A nanobody against a helix-turn-helix regulator from Corynebacterium diphtheriae

The target, a helix-turn-helix transcriptional regulator or possibly one domain of it: MEKGETTLAKITKNAPTVARALELKPQQSFEELLRTTGLSQGQLKFALDKLQAVGLVVREGGWGVHGTTYHWSAQT

The starting nanobody: QVQLQQSGGGLVQAGGSLRLSCAASGRTSNILITGWFRQAPGKEREFVGGIIVPADYTTYADSVRGRFTISRDDAKATVYLQMNSLKPEDTAVYYCATRTLASRIGNPRLYRIWGQGTQVTVSS

Modelled complex:
Amino acid sequence: MEKGETTLAKITKNAPTVARALELKPQQSFEELLRTTGLSQGQLKFALDKLQAVGLVVREGGWGVHGTTYHWSAQT
Amino acid sequence: QVQLQQSGGGLVQAGGSLRLSCAASGRTSNILITGWFRQAPGKEREFVGGIIVPADYTTYADSVRGRFTISRDDAKATVYLQMNSLKPEDTAVYYCATRTLASRIGNPRLYRIWGQGTQVTVSS
């Protein structure tokens, strides 16, 4: 386990899984993340909320809430 | 709002070490991201590394990974860049920058608040 993954697990259990998905395929919707992470809806929502609260995930939306996607803030 | 004061830097032999400081003043509790960038003569400003403050999460450009370390002193509102195993190609003006909004840490265009810059020169 790399240093970054150990740090992420301190935020929430599923944070490393979400981070890996967003690093491999940036800019995913919630539904895409359900598929790429294999998490349940509740697990994914909880992880995204925690990651967004600490600034690691950025929500980007289209007009209104349609087309909302998630980005990994630490992506260089 | 927020002002950044840089210190450290200078001339060092290849293989040596330096520590740069980026001290924030003003409404520092709003800082979410601090990034380090560098610019060599004739080149564009490039990302070196950064910290996402609430997560205490650091990330680095591949060219410095394993050699540079970012740390933070919350009481002093100061971010440090520890540079080890320095190479001549690390020679540049180093800048710290900060944002109060979450965004991509490595994109210099997204930062509004910048330090004044400090020269680092690594001789062979």
């Amino acid at each position: 386990m790399e240093k970054g993954e150990t740090t992420l697990a301190k935020i929430t259990k599923n944070a490393p899984t979400v981070a890996r998905a967003l690093e491999l395929k940036p800019q995913q919707s919630f539904e895409e993340l359900l598929r790429t992470t294999g998490l349940s809806q509740g697990q994914l929502k909880f992880a995204l909320d925690k990651l967004q609260a600490v600034g690691l995930v950025v929500r980007e939306g289209g007009w209104g809430v349609h087309g909302t996607t998630y980005h990994w803030s630490a992506q260089t | 709002q927020v002002q950044l004061q840089q210190s450290g830097g200078g001339l060092v032999q290849a293989g040596g070490s330096l520590r740069l400081s980026c001290a924030a003043s003003g409404r520092t509790s709003n800082i979410l991201i601090t990034g380090w960038f560098r610019q060599a003569p004739g080149k564009e400003r490039e990302f070196v590394g950064g910290i996402i403050v609430p997560a205490d999460y650091t990330t680095y450009a591949d060219s410095v990974r394993g050699r540079f370390t970012i740390s933070r002193d919350d009481a002093k509102a100061t971010v440090y860049l520890q540079m080890n195993s320095l190479k001549p190609e690390d020679t540049a003006v180093y800048y710290c920058a900060t944002r109060t909004l979450a965004s991509r840490i490595g994109n210099p265009r997204l930062y509004r608040i910048w330090g004044q810059g400090t020269q680092v020169t690594v001789s062979s």

Residues are numbered sequentially along each chain, not by an antibody scheme. Nothing was tested at the bench: all structures and effects on binding were computed.

The site combined helical target residues such as G4, L8 and V54, the G55–L56 loop, and the C-terminal stretch from H71 to T76. The nanobody's CDR2 lay across the helices and loop and reached A74, CDR3 ran alongside H71, S73 and A74, and framework residue F47 met the target's T76. Each step made one substitution in the best design so far, initially the starting nanobody, and was compared with it.

The first step was A55Y in CDR2, where the alanine rested against the target's V54 and L56. It came out behind in the prediction. The variant could not be placed reliably on the target, perhaps because a phenol ring needs far more room than a methyl group.

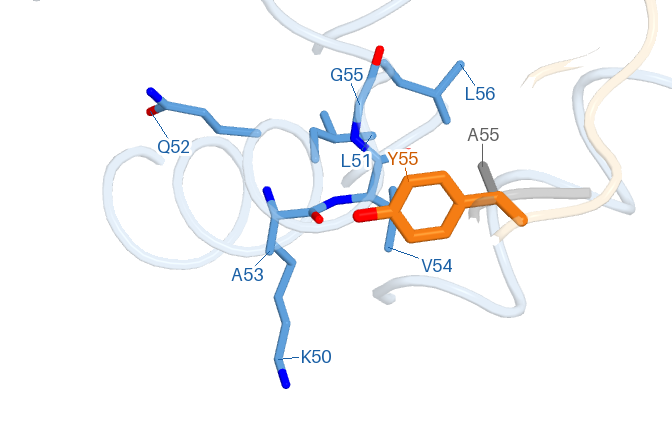
A55Y overlaid on the earlier pose near target V54, G55 and L56, with the old side chain gray, the new one orange and target residues blue. These views use one predicted model apiece and draw its polar contacts as dashes; only those that persist from model to model count as bonds in the text.

Y57F removed the hydroxyl from a CDR2 tyrosine that touched the target's G4, L8, L56 and A74. This was predicted to be harmful, and the binding mode became uncertain. The ring alone was apparently not enough, although the hydroxyl had no identified hydrogen-bond partner.

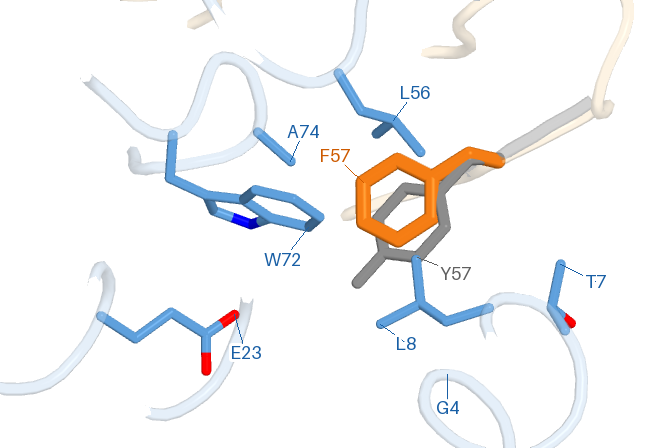
Y57F overlaid on the earlier pose, with target G4, L8, L56 and A74.

P54S replaced a CDR2 proline whose only partner was the target's V54. The prediction found it harmless, with no gain either, so proline stayed. Serine kept the contact and added a hydrogen bond to that valine's backbone, which may merely have offset the loss of proline's rigidity.

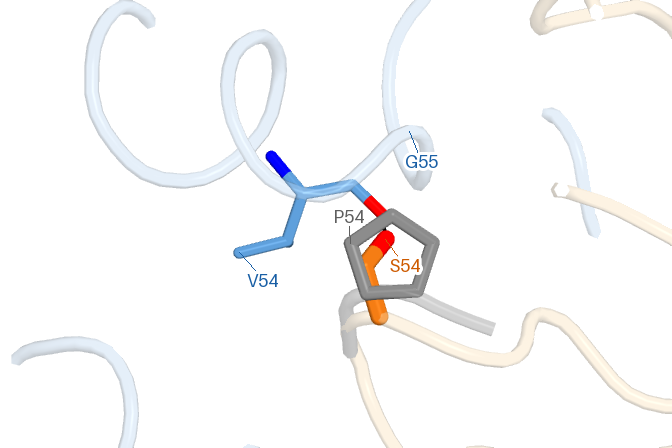
P54S beside target V54 and G55.

In CDR3, S103V altered a serine that only grazed the target's V58 and S73. The variant came out behind in the prediction, without a dependable pose. A branched, nonpolar side chain may have disturbed the loop, but such faint contacts settled little.

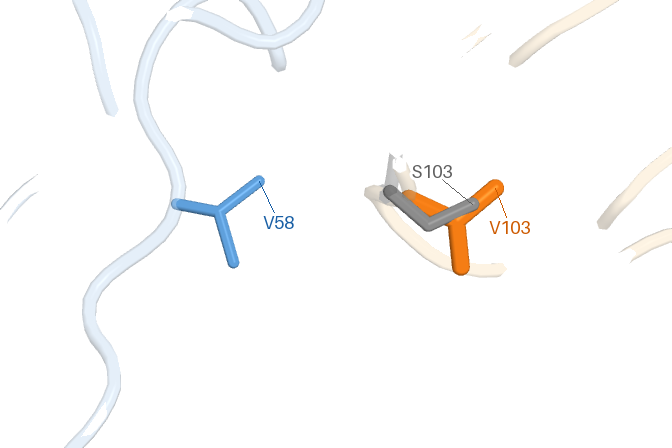
S103V overlaid on the earlier pose, near target V58.

R104Y exchanged the neighboring arginine, which lay against the target's H71 and hydrogen-bonded to it. The effect was predicted to be harmful, and no clear complex emerged. A rigid tyrosine probably could not reproduce the reach and hydrogen-bond geometry of arginine.

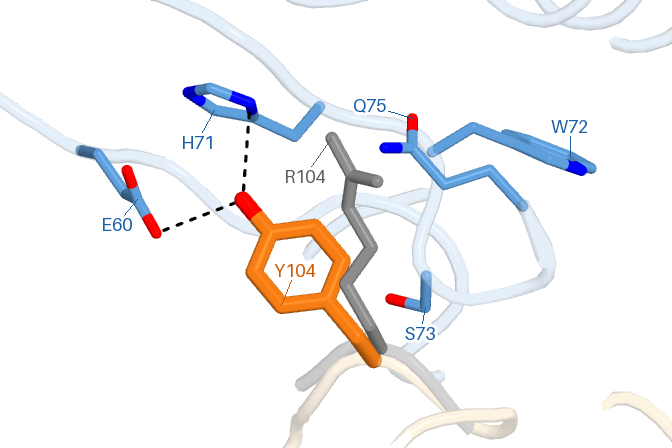
R104Y with target H71, W72 and S73.

I52L swapped one isomer for another at a CDR2 position in contact with the target's G55, L56, S73 and A74. Leucine fell behind in the prediction and left the nanobody's placement in doubt. Since size and hydrophobicity hardly changed, side-chain shape seemed to matter here.

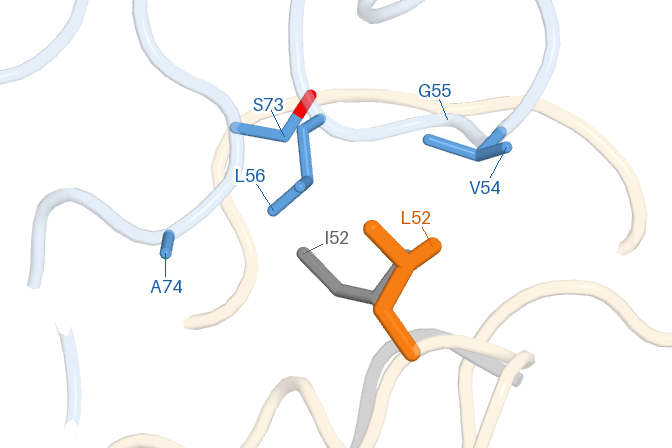
I52L overlaid on the earlier pose, among target G55, L56, S73 and A74.

I105V shortened a CDR3 isoleucine that touched the target's A74 and made a main-chain to main-chain hydrogen bond with S73. This was predicted to be harmful, and the model did not settle on a pose. Valine can make the same backbone bond, so the missing carbon may have helped to seat this segment.

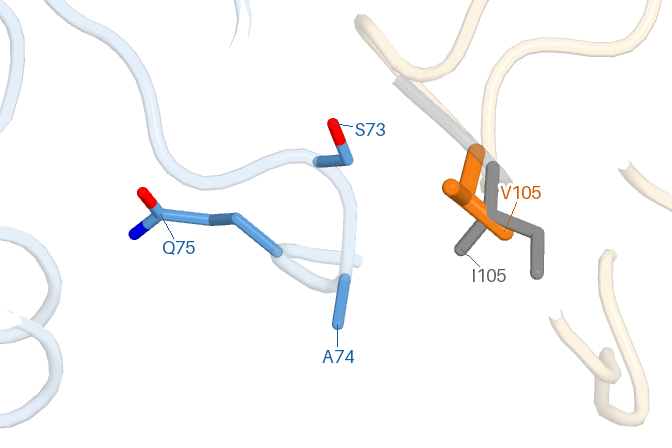
I105V overlaid on the earlier pose, beside target S73 and A74.

A55S added a hydroxyl to the alanine facing the target's V54 and L56. It came out behind in the prediction, with no trustworthy arrangement of the two chains. Taken with the tyrosine result, this suggested a snug, nonpolar spot that suits a methyl group.

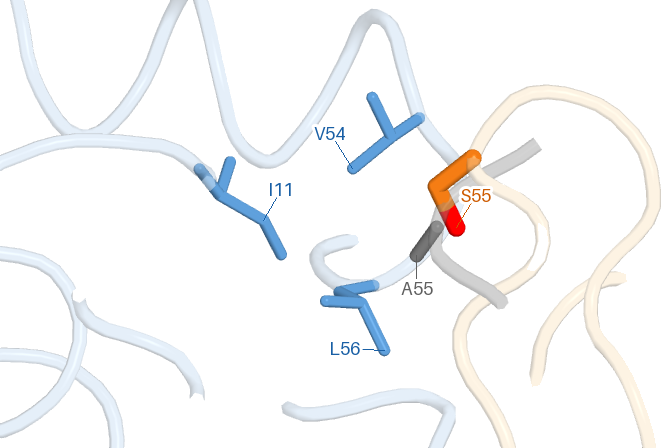
A55S near target I11, V54 and L56.

P54K put a lysine in place of the proline next to the target's V54. It was predicted to be helpful, and the variant became the best design so far. Lysine touched the same valine and found no new partner, so the contacts did not explain the gain. Its flexible chain may be able to lie against the valine while leaving the charge in solvent.

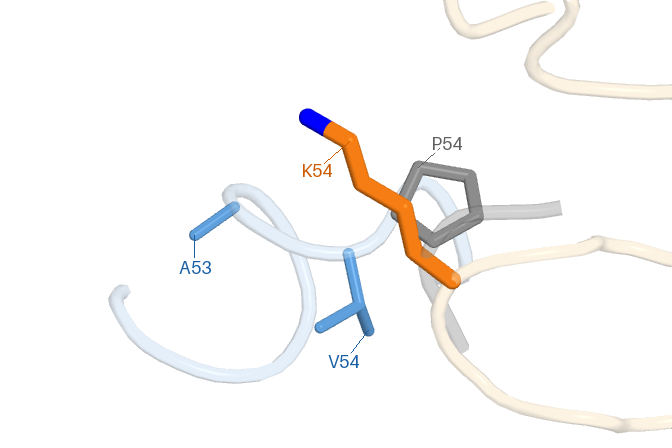
P54K beside target A53 and V54.

With K54 carried forward, I52S cut back the isoleucine, which now touched the target's G55, L56 and A74. The substitution came out behind in the prediction. Serine hydrogen-bonded to the backbone of the target's V54, but of the old contacts kept only L56. Elsewhere, the nanobody's A55 reached I11 and its S103 made a backbone hydrogen bond to S73, while its T59 lost contact with T76. The new interactions apparently did not compensate for the space left unfilled.

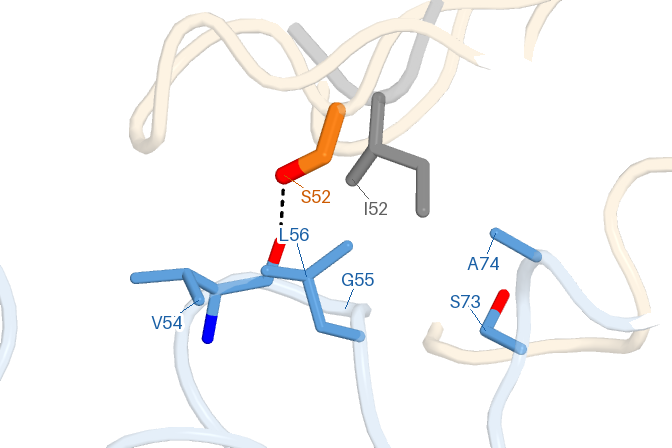
I52S with target V54, G55, L56 and A74.

A102L enlarged a CDR3 alanine that sat against the target's G55. It was predicted to be very harmful, and no credible pose remained. Glycine lets a partner come right up to the backbone, and leucine was probably too bulky for so close an approach.

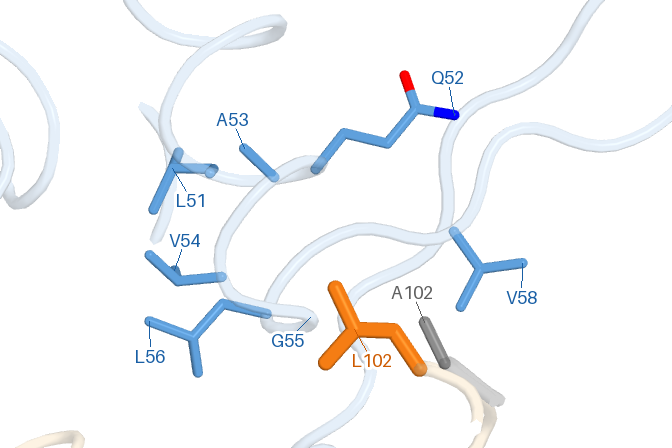
A102L overlaid on the earlier pose, near target V54, G55 and L56.

Y57R replaced the tyrosine spanning the target's G4, L8, L56 and A74. Arginine came out far behind in the prediction, with the binding mode unresolved. A flexible, charged side chain was likely a poor match for this largely nonpolar patch.

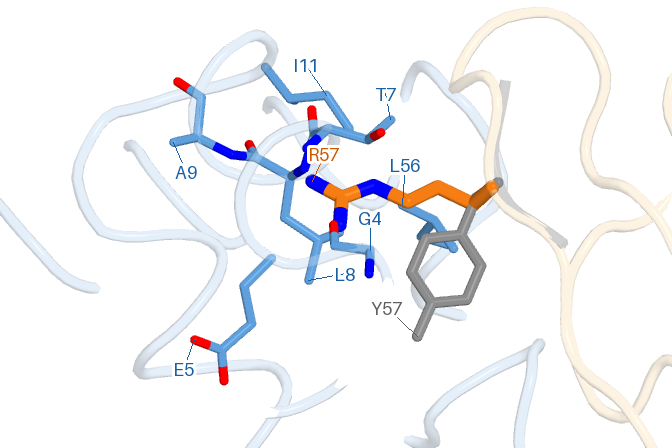
Y57R overlaid on the earlier pose, with target G4, T7, L8 and L56.

K54V changed the nanobody's new lysine, still in contact only with the target's V54. The prediction put this far behind, and the complex was poorly defined. Hydrophobicity was evidently not enough. Unlike proline, serine and lysine, valine branches at its beta carbon, which may have strained the CDR2 turn.

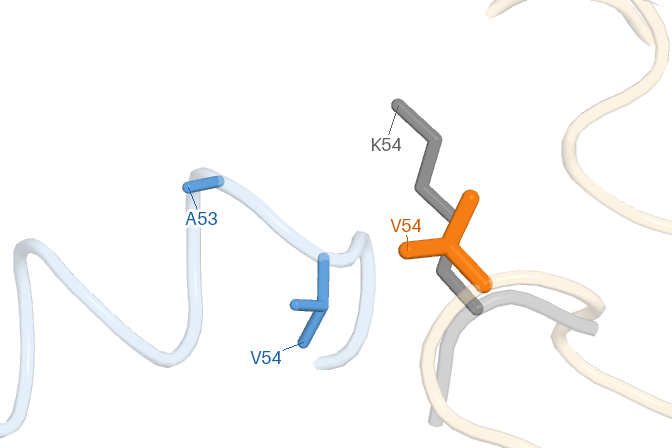
K54V near target A53 and V54.

I105S made a small polar residue of the isoleucine that touched the target's A74 and paired with the backbone of S73. This was predicted to be very harmful, leaving no reliable placement. As with valine, the loss of nonpolar bulk was the likely cause.

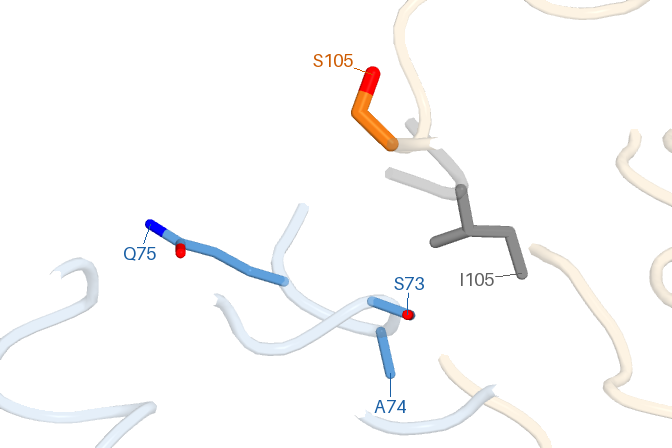
I105S overlaid on the earlier pose, beside target S73 and A74.

R99Q removed the charge from a CDR3 residue that had no consistent contact with the target. It came out ahead in the prediction and joined K54 in the best design so far. Glutamine had no lasting contact either, so any benefit was presumably indirect, through loop conformation or overall charge.

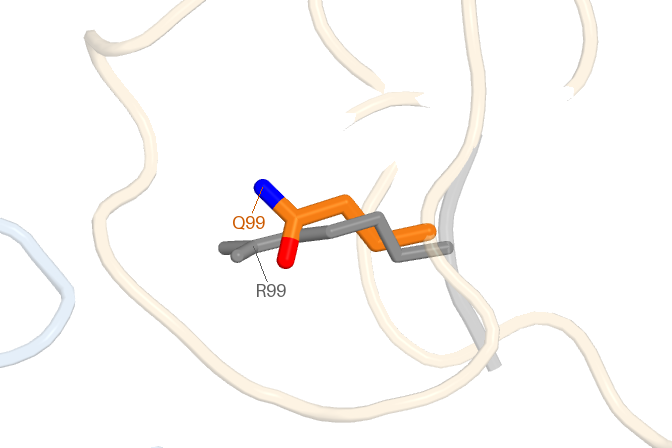
R99Q, with no target residue close enough to be drawn.

Y57F was then made in the K54/Q99 design, where the tyrosine touched the target's W72 as well as G4, L8, L56 and A74. It was predicted to be harmful. This time the pose held, and phenylalanine kept L8, L56 and A74 but lost G4 and W72. The hydroxyl thus seemed to extend the ring's reach to the edges of the patch.

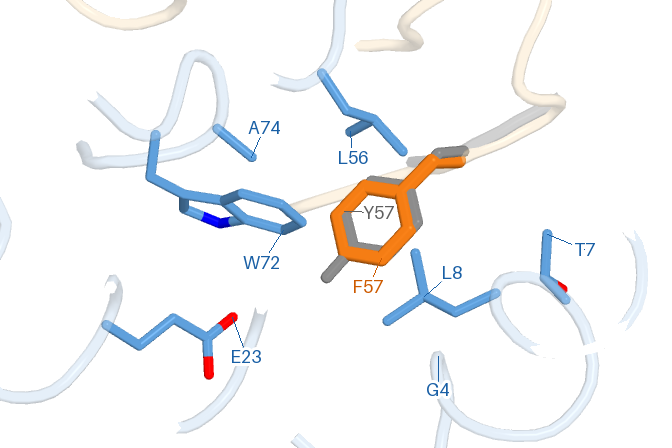
Y57F with target G4, L8, L56, W72 and A74.

I52H placed an imidazole where the isoleucine met the target's G55, L56, S73 and A74. It came out far ahead in the prediction and was kept. Histidine preserved all of those contacts and added hydrogen bonds to S73 and to the backbone of G55. The nanobody's Y57 also reached T7, and its S103 gained a backbone hydrogen bond to S73. Histidine probably both filled the space and linked its polar edges, whereas leucine offered no side-chain hydrogen bonds and serine too little bulk.

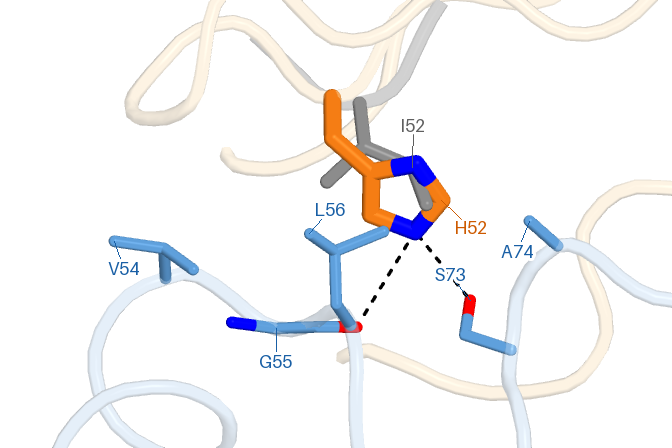
I52H among target G55, L56, S73 and A74.

The best design overall was therefore I52H/P54K/R99Q, far ahead of the start in the prediction and with a confidently modelled interface.

Its sequence: QVQLQQSGGGLVQAGGSLRLSCAASGRTSNILITGWFRQAPGKEREFVGGIHVKADYTTYADSVRGRFTISRDDAKATVYLQMNSLKPEDTAVYYCATQTLASRIGNPRLYRIWGQGTQVTVSS

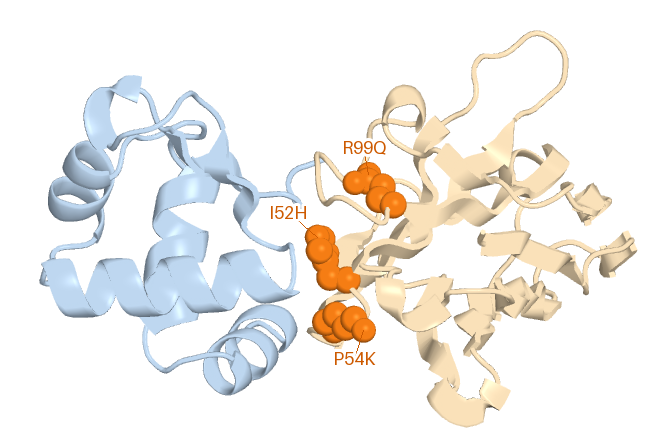
The whole final complex, with the target pale blue, the nanobody pale orange and the side chains that differ from the start as orange spheres.

For this target, the predictions favored a binder that ties the G55–L56 loop to the C-terminal stretch around S73. In CDR2, that meant histidine at 52 to fill the gap and hydrogen-bond to both sides, and tyrosine at 57, hydroxyl included, to cover the patch around the target's L8 and L56. Small alanines suited nanobody positions 55 and 102, close against the target's V54–L56 segment. In CDR3, serine at 103 and isoleucine at 105 made backbone hydrogen bonds to the target's S73, while arginine at 104 engaged H71. Lysine at 54 and glutamine at 99 were preferred for less clear reasons. The predictions argued against added bulk at 55 or 102, a hydroxyl at 55, valine at 54 or 103, leucine or serine at 52, shortening I105, and replacing Y57 or R104 with any of the residues tried.